The target is a ketopantoate reductase family protein from Bacillota, possibly just one domain of it.

Target sequence: MRILIYGAGVIGSLYAVLLKEAGYDTTIYARGHRLEALQNQGLLYKKNNIIKKVDIKVIDYLQDNDIYDFIFSLSL

Starting nanobody, numbered sequentially along the chain: QVQLQESGGGLVQAGGSLRLSCVASGRSISNDMMVWFRQAPGKERKFVAAIFNGRIIYAESVKGRFTISRDNAKNTVHLQMNSLKPEDTAVYYCHSLSFGYLSNYWGKGTQVTVSS

Predicted structure:
């Protein structure tokens, strides 16, 4: 089961953390500075005052033949 | 906090049918992504079926034989398993994902054994 988070803002990042930590095949779509940050540092979040990292697949382009079972459009 | 309880497993002959239920308590799961997984002995848990916001996805190995459904009035998710094969023998787990509460929960599993 392949999941796409379309948008790497606050909500999209929280969804990606939930899904990745639960063990799902998760990809996040990002652009600009957010894309660069995700590619260089991974997905960082704060839990109990500790910064944690989730390694997540990041894309900046959707191909017509790349099929996802669930897509979350989260531009915020 | 959510607790998930699976039921409906058992021993069945190949070609038979079983209906699994996953009953949730603690809060409503009507807005959760609900997923069935299965784990054969010595193997990793594998995806079986998912339901979220009316969209339903099946693993290729169960397509056309298994049906996932949701009964929000009973806070329950079902897995109807038809045309069972020995390869379907596994412990079946229910999993819930709450995007609103940013939490996930696993049931304890129910054994399904399909004899040839």
């Amino acid at each position: 089961m392949r999941i796409l988070i379309y948008g790497a803002g606050v909500i999209g990042s929280l969804y990606a953390v939930l899904l990745k930590e639960a063990g799902y095949d998760t990809t996040i779509y990002a652009r600009g500075h957010r894309l660069e940050a995700l590619q260089n540092q991974g997905l960082l979040y704060k839990k109990n005052n500790i910064i944690k990292k989730v390694d997540i697949k990041v894309i900046d382009y959707l191909q017509d033949n790349d099929i996802y079972d669930f897509i979350f459009s989260l531009s915020l | 906090q959510v607790q998930l309880q699976e039921s409906g497993g058992g021993l069945v002959q190949a070609g038979g049918s079983l209906r699994l239920s996953c009953v949730a308590s603690g809060r409503s799961i009507s807005n959760d992504m609900m997923v069935w997984f299965r784990q054969a002995p010595g193997k990793e848990r594998k995806f079986v079926a998912a339901i979220f916001n009316g969209r339903i996805i099946y693993a290729e190995s169960v397509k056309g034989r298994f049906t996932i459904s949701r009964d929000n009035a009973k806070n329950t998710v079902h897995l109807q398993m038809n045309s069972l094969k020995p390869e379907d023998t596994a412990v079946y787990y229910c999993h819930s994902l709450s995007f609103g509460y940013l939490s996930n929960y696993w049931g304890k599993g129910t054994q399904v054994t399909v004899s040839s």

All structures and binding effects here are predicted by computation, and none is an experimental finding.

Do R55N and H95W together reduce the binder's predicted affinity? In CDR2, R55 hydrogen-bonds to the backbone of target D69 and rests on F70; in CDR3, H95 lies against target Y24 and hydrogen-bonds to it. Yes, greatly, and no reliable placement emerges. Asparagine may be too short or tryptophan too bulky. The starting design remains the incumbent, our best so far.

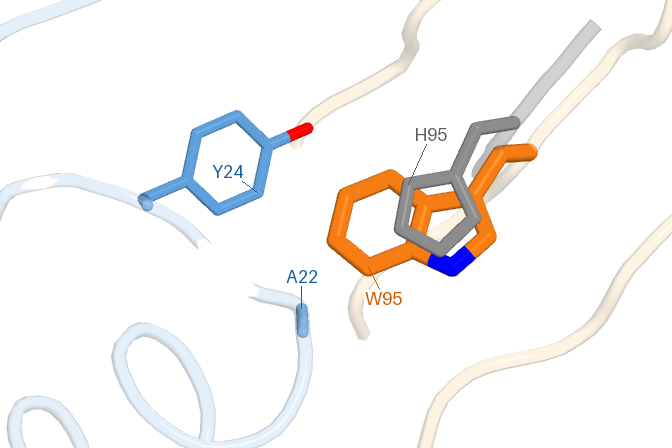
H95W beside target A22 and Y24, with the old side chain gray, the new one orange and target residues blue. These views use one predicted model apiece and draw its polar contacts as dashes; the description keeps to bonds found in a majority of the models.

True or false: M33I with F99W makes a weaker binder. M33 in CDR1 touches target F70 and F72, while F99 in CDR3 nestles among Y15, L18, L19 and F72. True, it is predicted to be far weaker, with no trustworthy complex. Both substitutions reshape hydrophobic side chains, so either could spoil the fit.

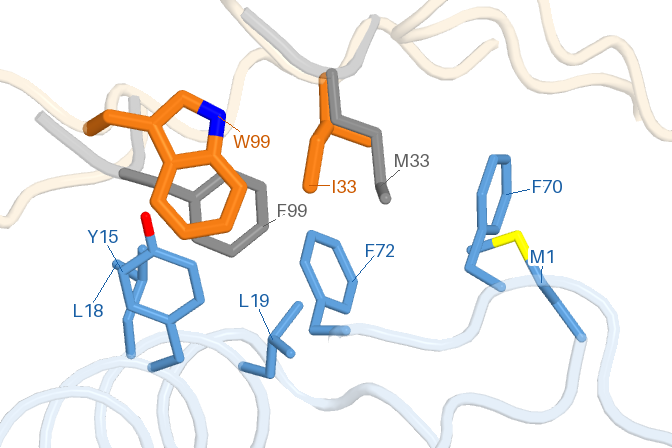
M33I and F99W, overlaid on the earlier pose, near target M1, Y15, L18, L19, F70 and F72.

Is complex formation favoured or disfavoured by F99L alone, which replaces the ring in that same hydrophobic pocket? Strongly disfavoured, the prediction says, and the binder's position becomes uncertain. Leucine is also greasy, but probably cannot fill the space as a flat ring does.

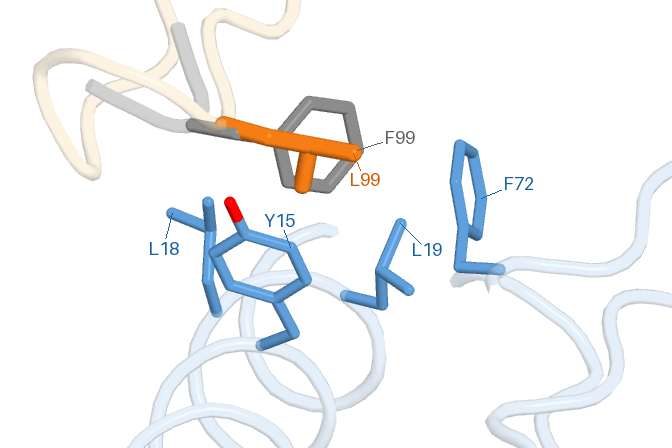
F99L among target Y15, L18, L19 and F72.

Do R55K and N104H render the binder less effective? R55 holds the target's D69 backbone and F70, while N104 in CDR3 only grazes L18 and A22. No, it is predicted to be more effective, and this candidate becomes the incumbent. K55 keeps arginine's contacts, and H104 settles against A22. The ring may cover that small helix residue better, though neither substitution is tested alone.

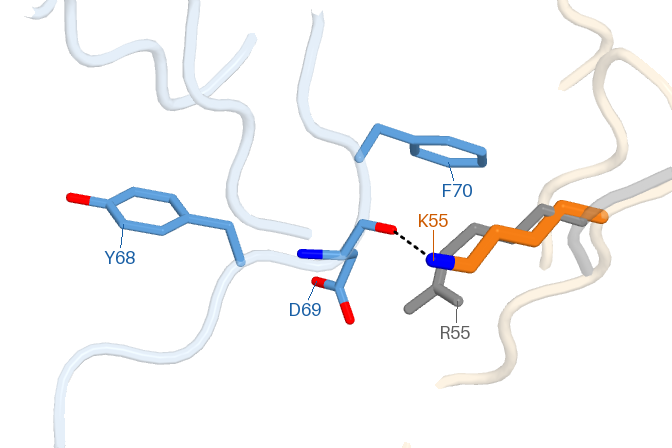
R55K beside target Y68, D69 and F70.

Good or bad for binding: F99W by itself, enlarging the ring that meets target Y15, L18, L19 and F72? Very bad, by prediction, with no dependable binding geometry. So tryptophan needs no help from M33I to do harm, presumably because it overfills the pocket.

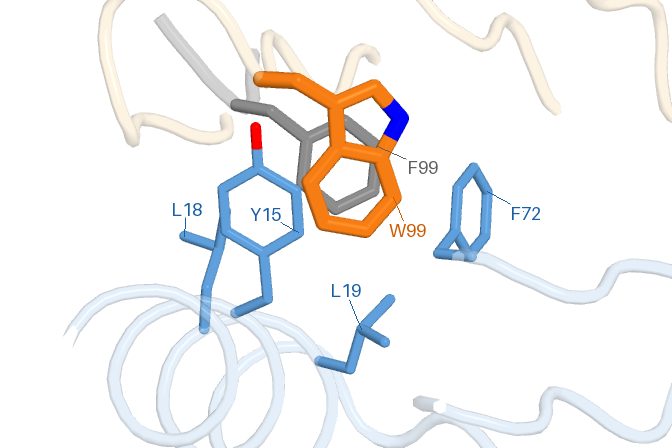
F99W among target Y15, L18, L19 and F72.

Do K55S and S98N lower affinity? K55 bonds to the target's D69 backbone and leans on F70; S98 in CDR3 brushes L18. Yes, predicted affinity drops. S55 loses the hydrogen bond and scarcely reaches F70, N98 still only brushes L18, and binder V35 loses target Y24. Serine's short reach is a plausible cause.

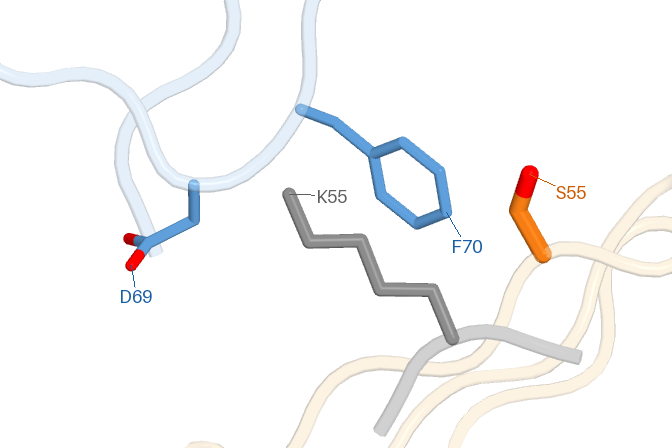
K55S beside target D69 and F70.

True or false: F99Y with H104L weakens binding. F99 occupies the hydrophobic pocket, and H104 covers target A22. True, and severely in the prediction, which yields no convincing complex. Tyrosine may bury a hydroxyl without a partner, but the loss of histidine could also matter.

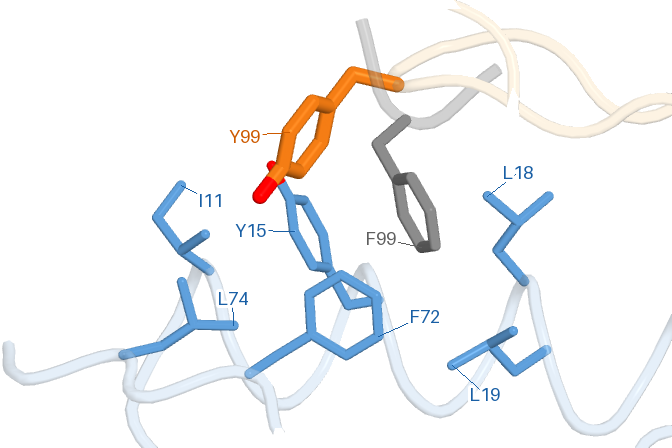
F99Y, overlaid on the earlier pose, near target I11, Y15, L18, L19, F72 and L74.

Do F52S and F99T favour or disfavour the complex? F52 in CDR2 lies against target F70 and F72, and F99 meets F72 as well as the helix. They heavily disfavour it in the model, which cannot place the binder with confidence. Small polar side chains likely leave this oily surface poorly covered.

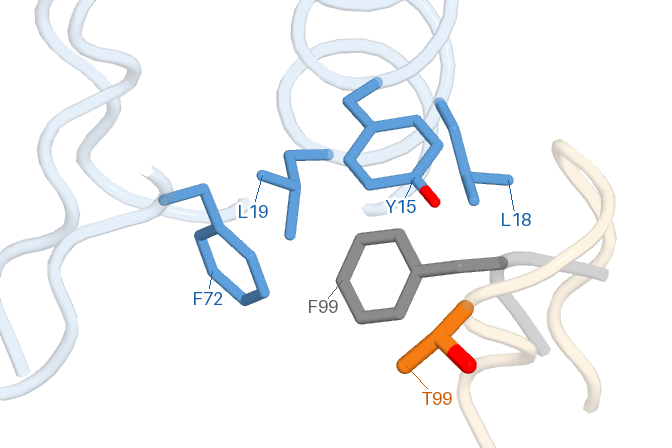
F99T, overlaid on the earlier pose, near target Y15, L18, L19 and F72.

Does I57R make the binder less effective? I57 in CDR2 rests against target D69 and F70. No, more effective, as computed, and we have a new incumbent. R57 keeps those contacts and adds a hydrogen bond to the D69 backbone, although binder K55 leaves F70. Arginine probably suits this spot because its long stem can lie along the ring while its tip reaches the backbone.

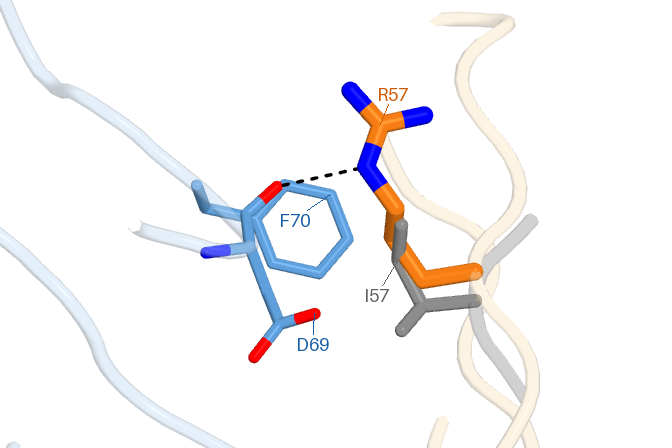
I57R beside target D69 and F70.

Are L97Y and F99V good or bad for binding? L97 in CDR3 touches target L18, L19 and Y24, next to the pocket holding F99. Very bad, in the prediction, and no clear arrangement survives. Tyrosine may crowd one site while valine underfills the other.

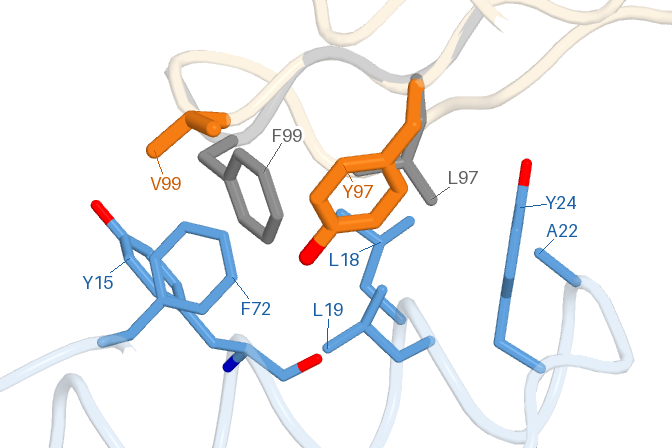
L97Y and F99V, overlaid on the earlier pose, near target Y15, L18, L19, A22, Y24 and F72.

Is affinity reduced by F99H with S103Q? F99 sits in its pocket, while S103 in CDR3 just skims target L18. Yes, predicted affinity falls sharply, and the docking is uncertain. Histidine offers a ring, but perhaps too small and polar a one; glutamine's share is unknown.

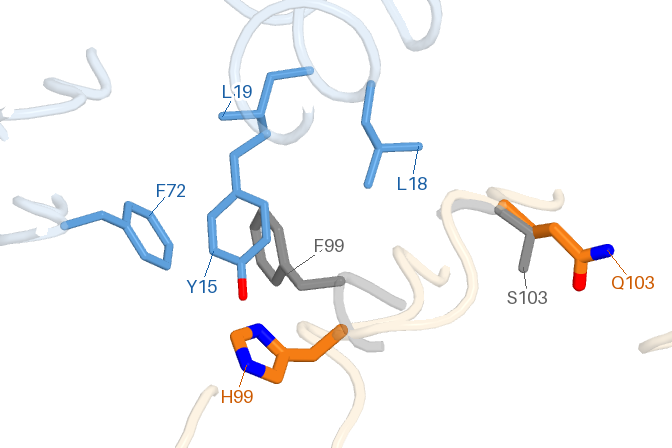
F99H and S103Q near target Y15, L18, L19 and F72.

True or false: A50N with S103E gives a weaker binder. A50 in CDR2 touches target F70, and S103 skims L18. True, a much weaker one is predicted. Yet N50 still touches F70 and E103 still skims L18, so the contacts do not explain it. Placing an amide or a charge beside hydrophobic residues may be costly.

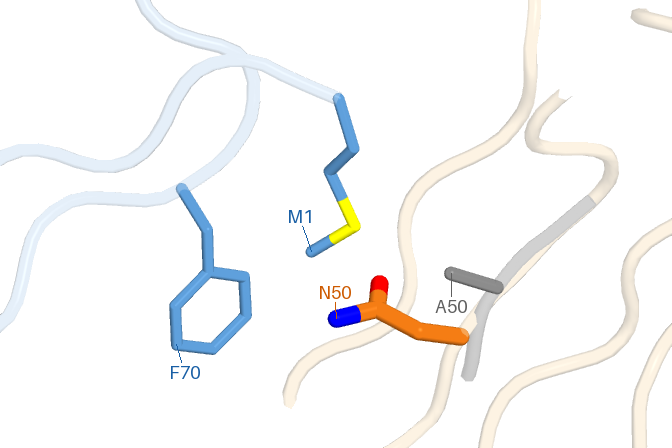
A50N beside target M1 and F70.

Is complex formation favoured or disfavoured by I56T and L97V? I56 in CDR2 has no lasting contact with the target, whereas L97 meets L18, L19 and Y24. Favoured, by prediction, and this candidate takes over as incumbent. T56 makes no lasting contact either, and V97 keeps L18 and Y24 but gives up L19. Elsewhere, binder M33 gains target M1 and I3, and binder A50 gains M1. The smaller valine may let the surfaces settle closer, though threonine could contribute indirectly.

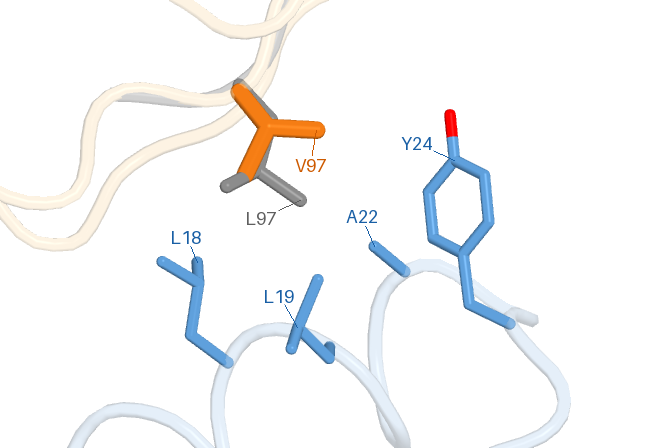
L97V beside target L18, L19, A22 and Y24.

Do R57I and H104N, restoring the original residues, leave the binder less effective? R57 grips the target's D69 backbone and lies along F70; H104 covers A22. Yes, far less effective, as modelled. I57 and N104 still touch those residues, but the hydrogen bond disappears and binder M33 loses target I3. This fits the idea that arginine's bond matters, without isolating it.

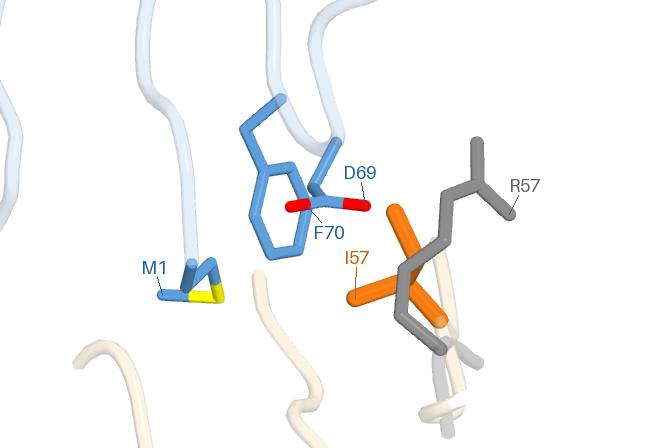
R57I beside target M1, D69 and F70.

Good or bad for binding: V97Y with F99M? V97 touches target L18 and Y24, and F99 fills the neighbouring pocket. Very bad, according to the model, which finds no secure placement. Crowding by tyrosine is again plausible, but again position 99 changes with it.

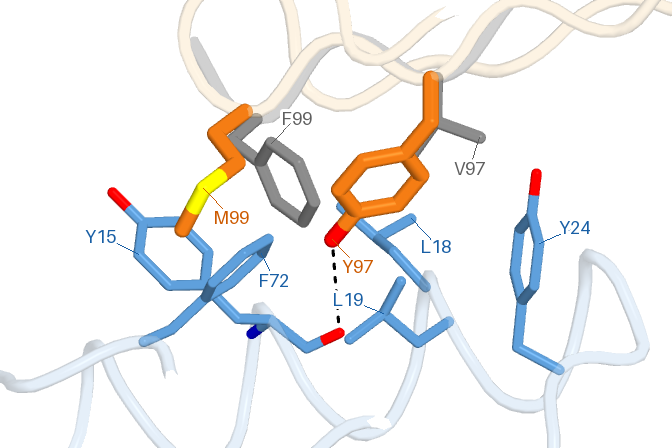
V97Y and F99M near target Y15, L18, L19, Y24 and F72.

Do R57N and F99I cut affinity? R57 bonds to the target's D69 backbone, and F99 spans Y15, L18, L19 and F72. Yes, the computed loss is large. N57 stays against D69 and F70 without the bond, while I99 keeps Y15 and F72 but misses L18 and L19. Both side chains seem to fall short.

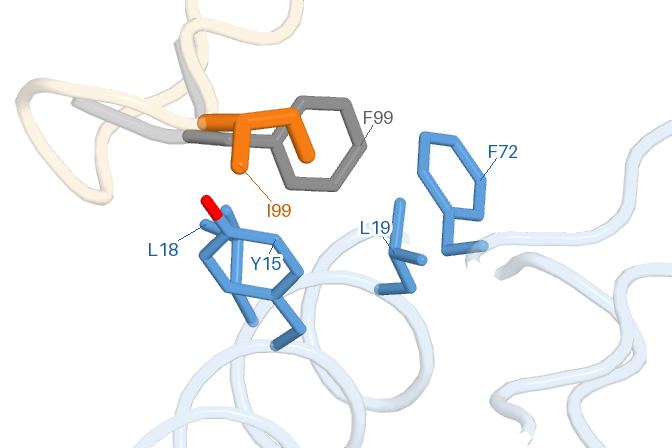
F99I among target Y15, L18, L19 and F72.

True or false: R57S alone, replacing the residue that bonds to target D69 and rests on F70, weakens binding. True, it is predicted to weaken. S57 touches both residues but makes no hydrogen bond, and binder L102 loses target Y15. Mere contact here appears to be worth less than arginine's reach to the backbone.

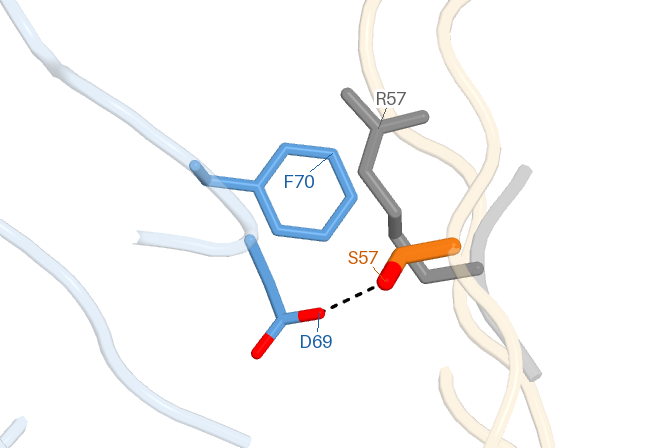
R57S beside target D69 and F70.

Do R57T and F99M favour or disfavour the complex? They replace the arginine at the target's D69 backbone and the ring in its hydrophobic pocket. They disfavour it, by prediction, so the incumbent stays. T57 touches target M1, D69 and F70 and hydrogen-bonds to D69, while binder K55 engages the D69 backbone and F70. M99 keeps all of phenylalanine's partners, perhaps through its flexibility. The contacts leave the decline unexplained, though touching the same residues need not mean fitting them equally well.

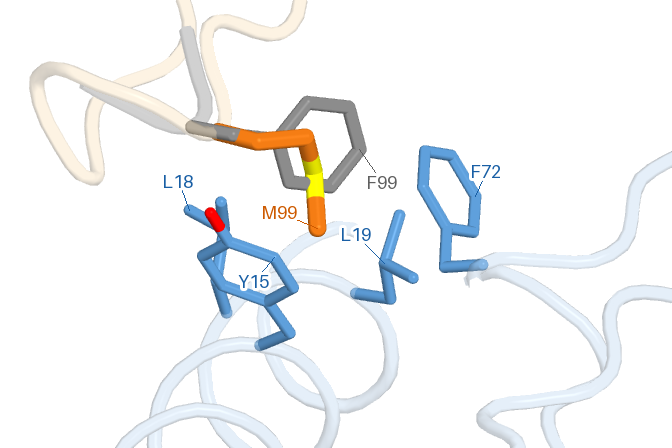
F99M among target Y15, L18, L19 and F72.

Which design is best overall? It is the one carrying R55K, I56T, I57R, L97V and N104H, which has a confidently modelled interface and is predicted to bind far better than the start.

Final sequence: QVQLQESGGGLVQAGGSLRLSCVASGRSISNDMMVWFRQAPGKERKFVAAIFNGKTRYAESVKGRFTISRDNAKNTVHLQMNSLKPEDTAVYYCHSVSFGYLSHYWGKGTQVTVSS

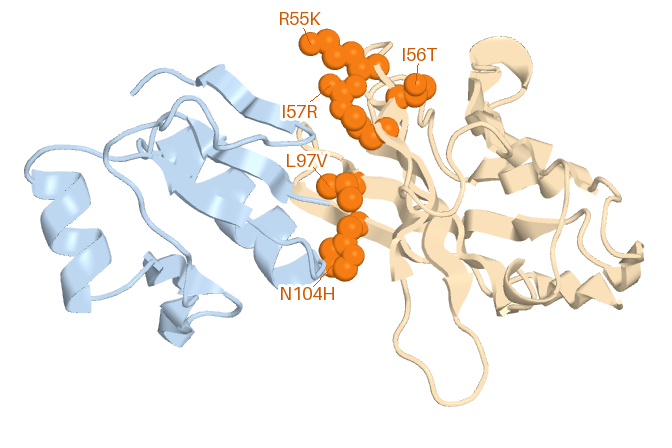
The whole final complex, with the target pale blue, the binder pale orange and side chains that differ from the start as orange spheres.

What, then, does this target want? The predictions favour close-fitting hydrophobic cover with a few well-placed hydrogen bonds. Binder position 99 prefers phenylalanine, set among target Y15, L18, L19 and F72; every candidate that replaces it fares worse, and leucine and tryptophan each do so alone. Position 57 prefers arginine, which reaches the target's D69 backbone while lying against F70. Compact V97 at target L18 and Y24, H104 at A22, and K55 are also favoured, though each arrives with a partner substitution.

Around these, the modelled interface rests on binder M33, A50 and F52 over target F70, F47 on M1, L102 on L14 and Y15, and V35, F37 and hydrogen-bonding H95 around Y24. The predictions argue against resizing the ring at 99 or shortening 57. More tentatively, since the evidence comes from paired substitutions, they discourage bulky rings at 95 and 97 and polar side chains at 50, 52 and 99.